# Reshaping a nanobody against a DUF4279 protein

The target is a DUF4279 domain-containing protein from Burkholderiaceae, and the sequence here may be just one domain of it.

Target sequence: MTNHPLAYATFHVMGNAVVPMFWTEYFSLSPDTAIAKGEPFVTPSGRLAGPGRVGLWGSSSKRFIHSNDLTPHLRFLVQRLNLARVDLPQVVAEKEVKLRFFCYWNTRSGDRVTDIPQDIRTMMEALGGTIEIDEYRD

Starting nanobody: QVQLAESGGGLVQPGGSLRLSCSASGGVGSIFMMGWYRQAPGKQRELVASIFTFFRGLTNYADSVKGRFTISRDNVEKRVYLEMNNLKPEDTAVYYCNADAEEGDYWGQGTQVTVSS

The predicted pose of the binder on its target:
Amino acid sequence: MTNHPLAYATFHVMGNAVVPMFWTEYFSLSPDTAIAKGEPFVTPSGRLAGPGRVGLWGSSSKRFIHSNDLTPHLRFLVQRLNLARVDLPQVVAEKEVKLRFFCYWNTRSGDRVTDIPQDIRTMMEALGGTIEIDEYRD
Amino acid sequence: QVQLAESGGGLVQPGGSLRLSCSASGGVGSIFMMGWYRQAPGKQRELVASIFTFFRGLTNYADSVKGRFTISRDNVEKRVYLEMNNLKPEDTAVYYCNADAEEGDYWGQGTQVTVSS
């Protein structure tokens, strides 16, 4: 039985200065997506693409959290990556990168409202980062 | 199980313009990148333009179309567009929509673009 998710989130480190290996080591976690600017990269389907126009390090909640609401996905990523660590704002500034939660959201017929916790909004603002909704309809 | 449908092809004179559209349906939550490829008779399929779903405005173009073609995406409607300006006979081809997703690589059926005097 195929089940299409209605929500999940991906945490991104992005920008022209992203060195994916640094962030893999920093978070002690292999990313789902790793793009260095100017280098080839592998797409999810296994194709070689590029060169990358911008750097990206990405880690998704999709394979771990099965909720159709965003809160469980976002809290999972905050915990998994330990995003409350005190040194993160300084590292972000030193490495000249931006942080983002990129949220897949299927609103079905427009009857679903995103459930982003205020504390996570505040944390991302303090990091100079964003929360972006990639909205889809049925 | 992503399904792609192209539209907007046709016959135009050199210097003319066309706008291609591609809609994606089905389990589309994992699409990483969408794009347009083209194949002229007797030639290999080649990338024309691509766009990431997770970066607004992040695009790639074949050198032969830079400055003439523009790819764009409508996030809410799961559509991608190719605005083709200053068309040349060399642009004549079948144009295919592509989606690269976690579940696999998906292709549309193609739409014919013919540029002839």
């Amino acid at each position: 039985m195929t089940n299409h998710p209605l929500a999940y989130a991906t945490f991104h480190v992005m920008g022209n200065a992203v060195v994916p290996m640094f962030w893999t080591e920093y978070f002690s976690l292999s990313p789902d997506t790793a793009i260095a600017k100017g280098e080839p990269f592998v797409t999810p389907s296994g194709r070689l693409a590029g060169p990358g126009r911008v750097g990206l390090w990405g880690s998704s909640s999709k394979r771990f959290i099965h909720s159709n609401d965003l809160t469980p996905h976002l809290r999972f990523l905050v915990q998994r990556l330990n995003l409350a660590r005190v040194d993160l704002p300084q590292v972000v500034a030193e490495k000249e990168v931006k942080l983002r939660f990129f949220c897949y959201w299927n609103t079905r017929s427009g009857d679903r409202v995103t459930d982003i916790p205020q504390d996570i909004r505040t944390m991302m603002e303090a990091l100079g980062g964003t929360i972006e909704i990639d909205e889809y309809r049925d | 199980q992503v399904q792609l449908a192209e539209s907007g092809g046709g016959l135009v004179q050199p210097g003319g313009s066309l706008r291609l559209s591609c809609s994606a349906s089905g389990g589309v939550g994992s699409i990483f990148m969408m794009g347009w490829y083209r194949q002229a008779p007797g030639k290999q399929r080649e990338l024309v333009a691509s766009i990431f779903t997770f970066f607004r405005g992040l695009t790639n173009y074949a050198d032969s179309v830079k400055g003439r073609f523009t790819i764009s995406r409508d996030n809410v409607e799961k559509r991608v567009y190719l605005e083709m300006n200053n068309l040349k006979p060399e642009d004549t081809a079948v144009y295919y929509c592509n989606a690269d997703a976690e579940e696999g690589d998906y292709w549309g059926q193609g739409t014919q673009v013919t540029v002839s005097s």

The site spans strands and loops. It offers nonpolar side chains such as Phe41, Val54 and Leu56, the hydroxyls of Thr43 and Ser45, and charged residues including Arg47, Arg53 and Asp134. Numbering runs sequentially along each chain, without an antibody scheme.

All structures and binding outcomes here are computed, not measured. Each variant is built on the working design, the best so far, and compared with it.

## What happens with leucine in place of both Phe54 and Asn98?

The pair is predicted to weaken binding. In the starting nanobody, Phe54 in CDR2 rests against the target's His12, Leu56 and Phe102, while Asn98 in CDR3 hydrogen-bonds to the target's Arg47. Leucine offers neither a ring nor a polar side chain, but the variant has no reliable pose to show which loss matters.

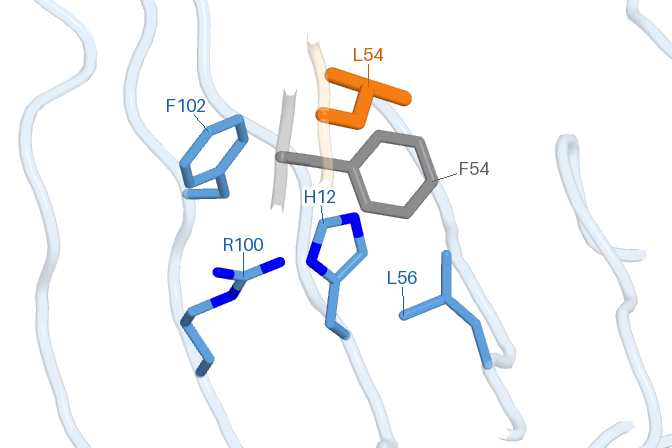
Leucine in place of Phe54 near the target's His12, Leu56, Arg100 and Phe102, with the old side chain gray, the new one orange and target residues blue. Throughout, dashed lines are the polar contacts of just the one model drawn; the description keeps to bonds found in a majority of the models.

## What about glycine in place of Ser30 and leucine in place of Ala101?

This variant is a better predicted binder and becomes the working design. Position 30 in CDR1 only grazes the target either way. In CDR3, Leu101 gains a backbone-to-backbone hydrogen bond with the target's Ser45, and Glu102 settles against the target's Arg63. The loop may sit better, though neither change can be credited alone.

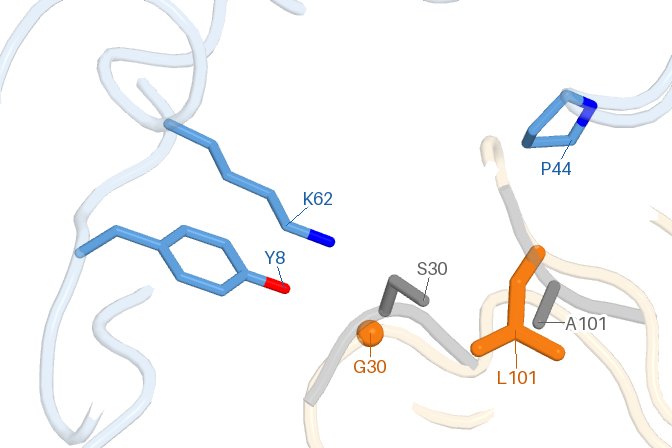
Glycine at 30 and leucine at 101, with the target's Tyr8, Pro44 and Lys62.

## How do arginine in place of Phe32 and lysine in place of Phe55 fare?

They are predicted to destabilize the complex severely, and no dependable pose emerges. Phe32 in CDR1 normally lies against the target's Thr33, Phe41, Thr43 and Pro44, and Phe55 in CDR2 covers its Val54 and Leu56. Burying charges on these uncharged patches is probably costly.

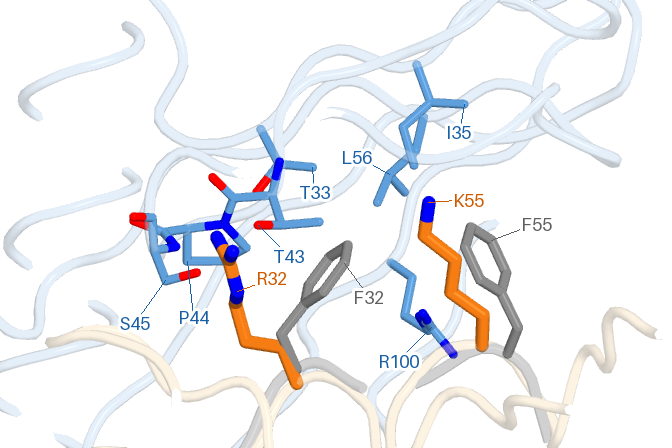
Arginine at 32 and lysine at 55, laid onto the working design's pose near the target's Thr33, Pro44 and Leu56.

## And histidine in place of Asp100, with asparagine in place of Asp105?

The variant is a far poorer predicted binder. Both CDR3 aspartates form salt bridges with the target's Arg47, and Asp100 also hydrogen-bonds to the target's Thr43 and Ser45. The variant's pose is uncertain, but removing both negative charges beside an arginine is a plausible cause.

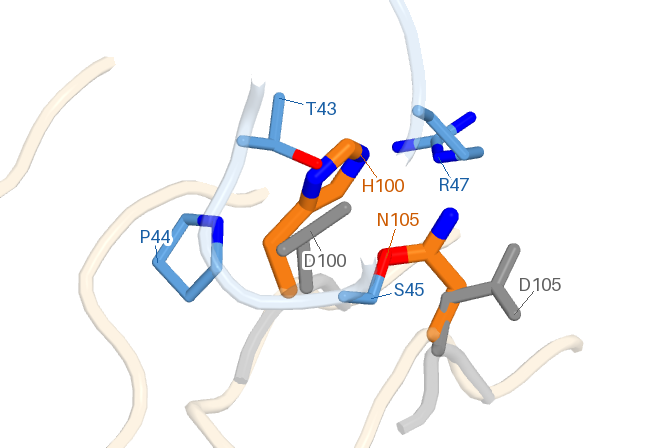
Histidine at 100 and asparagine at 105, laid onto the working design's pose by the target's Thr43, Ser45 and Arg47.

## What comes of valine in place of Phe55 and tyrosine in place of Thr59?

Predicted binding is about the same, and the working design stays. Val55 only brushes the target's Met14 and Val54, and neighboring Phe54 loses some packing. Tyr59 keeps the CDR2 backbone's hydrogen bond to the target's Arg53. A smaller nonpolar residue at 55 seems tolerable, unless the tyrosine is compensating.

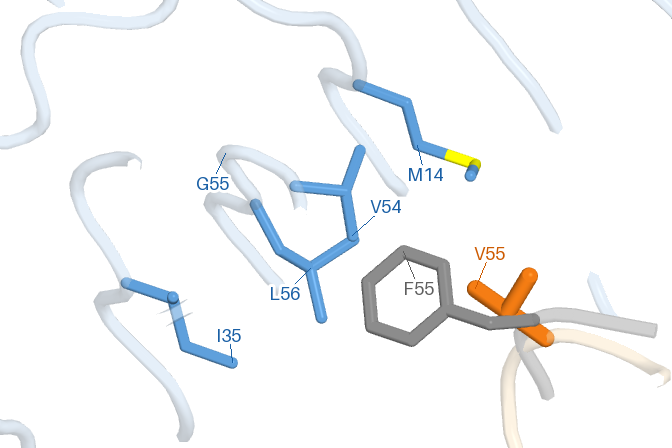
Valine in place of Phe55, near the target's Met14, Val54 and Leu56.

## What if asparagine stands in place of both Phe55 and Asp100?

This is predicted to impair binding sharply, leaving no trustworthy pose. Asn55 brings a polar group to the target's Val54 and Leu56. Asn100 keeps aspartate's shape but lacks the charge to pair with the target's Arg47. Either could be responsible.

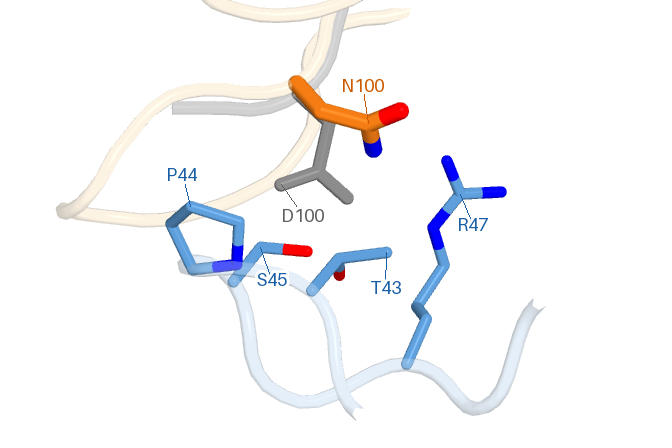
Asparagine in place of Asp100, laid onto the working design's pose near the target's Thr43, Ser45 and Arg47.

## How about phenylalanine in place of Gly29 and tyrosine in place of Leu58?

Together they are predicted to boost binding, and both carry forward. Gly29 in CDR1 offered a backbone hydrogen bond to the target's Tyr8, whereas Phe29 nestles among the target's Pro5, Tyr8, Lys62 and Tyr104. In CDR2, Tyr58 keeps leucine's contact with the target's Arg53, hydrogen-bonds to that residue's backbone and reaches the target's Val54. The added coverage apparently outweighs losing Leu101's hydrogen bond and some of Phe54's packing.

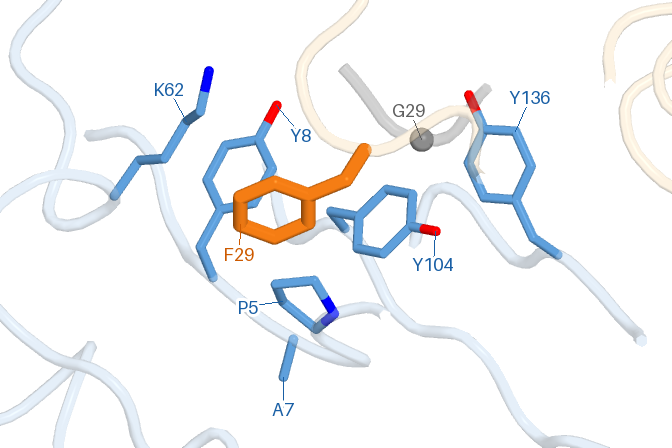
Phenylalanine in place of Gly29, among the target's Pro5, Tyr8, Lys62 and Tyr104.

## What follows from tyrosine in place of Thr53 and serine in place of Asp100?

The combination is predicted to diminish binding. Thr53 in CDR2 hardly meets the target, while Tyr53 reaches the target's Tyr136. But short, neutral Ser100 gives up the salt bridge to the target's Arg47 and the hydrogen bonds to its Thr43 and Ser45, likely more than the new ring repays.

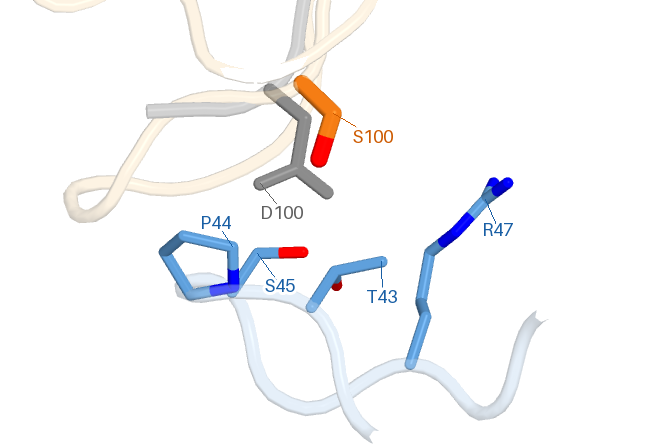
Serine in place of Asp100, beside the target's Thr43, Ser45 and Arg47.

## What does alanine in place of Asn98 do?

It is predicted to weaken binding. A methyl group cannot replace the amide's hydrogen bond to the target's Arg47. Contacts also shift around the target's Tyr136, but the simplest reading is that Arg47 benefits from a polar partner here.

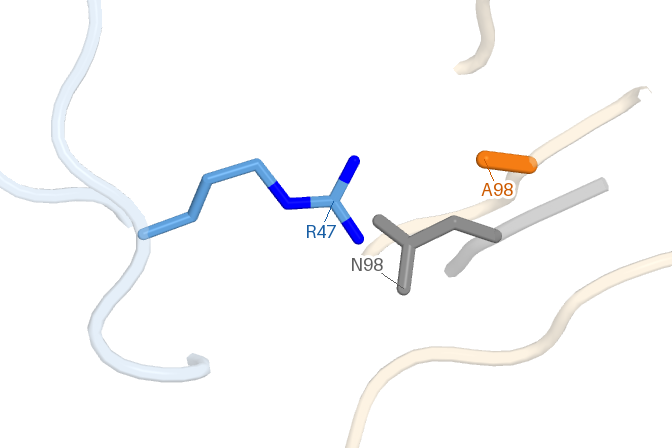
Alanine in place of Asn98, next to the target's Arg47.

## And glutamine in place of Asp100?

This single change is predicted to destabilize the complex greatly. The nanobody adopts a different pose, with Gln100 hydrogen-bonding to the backbone of the target's Pro51 and Arg53, in place of the old bonds to Thr43, Ser45 and Arg47. Aspartate's charge and short reach appear to anchor the original arrangement.

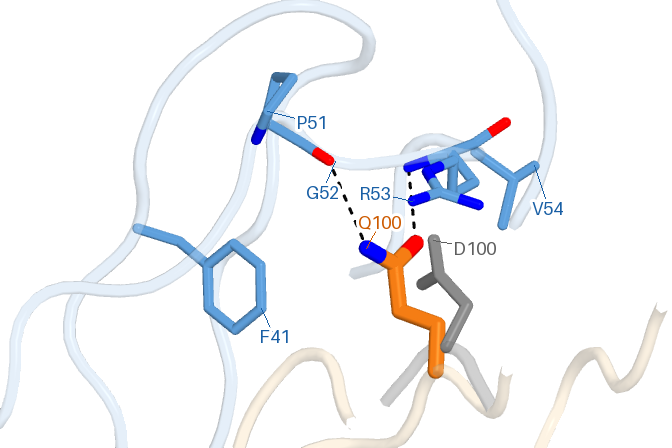
Glutamine in place of Asp100 near the target's Pro51, Gly52 and Arg53, with the working design laid onto the variant's pose.

## What about glutamate in place of Thr59?

Glutamate is predicted to strengthen binding, giving a new working design. Its backbone keeps the hydrogen bond to the target's Arg53. The nanobody's Phe54 regains the target's His12 and Phe102 while leaving Ile35, and Tyr58 loses its hydrogen bond. A negative charge near Arg53 may help, though no salt bridge appears.

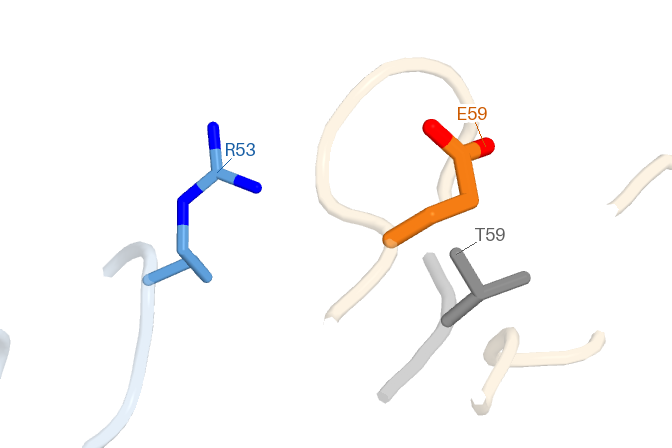
Glutamate in place of Thr59, beside the target's Arg53.

## How do lysine in place of Glu59 and glycine in place of Asn98 turn out?

They make a much poorer predicted binder. Neither position holds a steady contact, so their hydrogen bonds to the target's Arg53 and Arg47 disappear, as does Asp100's salt bridge. Lysine may be repelled by Arg53, and glycine may loosen CDR3.

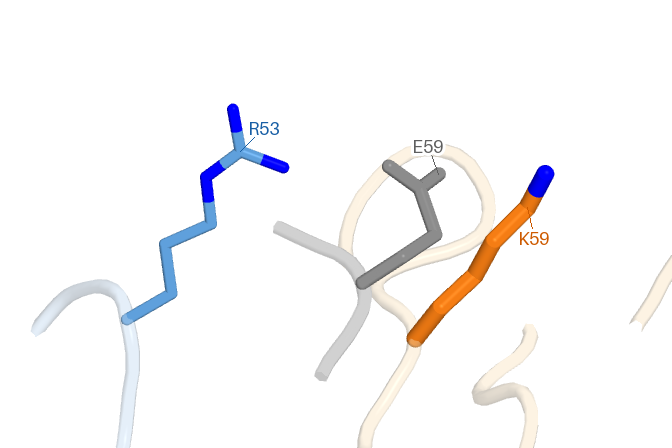
Lysine in place of Glu59, near the target's Arg53.

## What happens with tryptophan in place of both Tyr58 and Asp105?

The pair is predicted to impair binding. Trp58 spreads further than tyrosine, adding the target's Ile35, Phe41 and Gly52. Trp105, however, merely leans on the target's Arg47 where aspartate made a salt bridge, and Asn98 loses its hydrogen bond there too. Extra packing seems not to make up for those polar bonds.

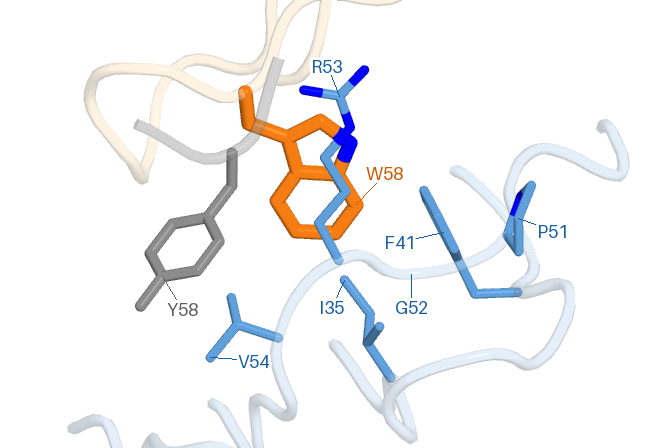
Tryptophan in place of Tyr58, with the target's Ile35, Phe41, Arg53 and Val54.

## What does tyrosine in place of Phe52 do?

Predicted binding is essentially unchanged, so the working design keeps phenylalanine. The CDR2 ring still meets the target's Phe41 but no longer its Ile35, and the added hydroxyl finds no hydrogen-bond partner on the target.

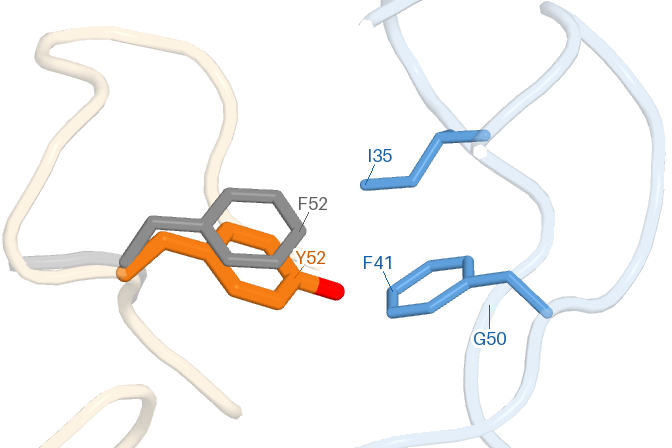
Tyrosine in place of Phe52, near the target's Ile35 and Phe41.

## And glycine in place of Thr53, with threonine in place of Glu59?

This variant is predicted to diminish binding greatly. Position 53 remains marginal to the interface, and Thr59 keeps the backbone hydrogen bond. Farther off, Phe29 leaves the target's Tyr8, and the nanobody's Arg73 loses its salt bridge to the target's Asp134. Threonine undoes an earlier gain, and glycine may make CDR2 too flexible, but the local contacts do not explain so large a drop.

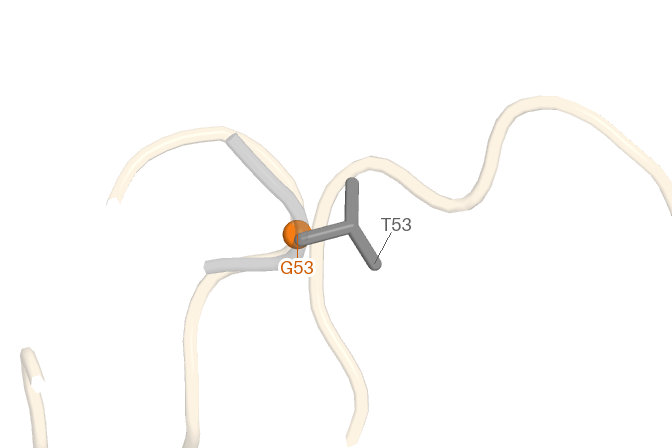
Glycine in place of Thr53, with no target residue close enough to draw.

## The final design

The best design overall is the variant that introduced Glu59, which also carries Phe29, Gly30, Tyr58 and Leu101. It is a far better predicted binder than the starting nanobody, with a confidently modelled interface.

Final sequence: QVQLAESGGGLVQPGGSLRLSCSASGGVFGIFMMGWYRQAPGKQRELVASIFTFFRGYENYADSVKGRFTISRDNVEKRVYLEMNNLKPEDTAVYYCNADLEEGDYWGQGTQVTVSS

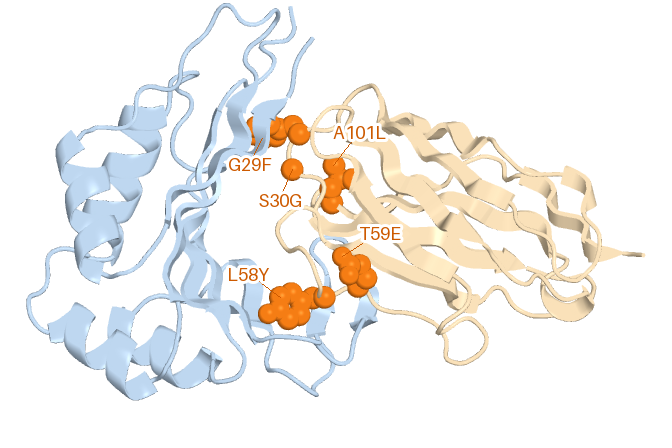
The final complex, with the target pale blue, the nanobody pale orange and side chains that differ from the start as orange spheres.

## What this target wants

The predictions favor polar partners around the target's Arg47: aspartate at nanobody position 100, asparagine at 98 and probably aspartate at 105. Every variant that alters one of these fares worse.

They also favor aromatic cover from the nanobody's Phe29 by the target's Tyr8, Phe32 and Phe52 on its Phe41, Phe54 by its Leu56, and Tyr58 on its Arg53 and Val54. Most of that evidence comes from paired changes. Position 55 seems to need a nonpolar side chain, though perhaps not a ring, and glutamate is preferred at 59. In the framework, Arg73 and Lys78 pair with the target's Asp134.

The predictions argue against charged or polar groups on the nonpolar patches, against trading a salt bridge for bulk and, more tentatively, against lysine at 59 or glycine at 53.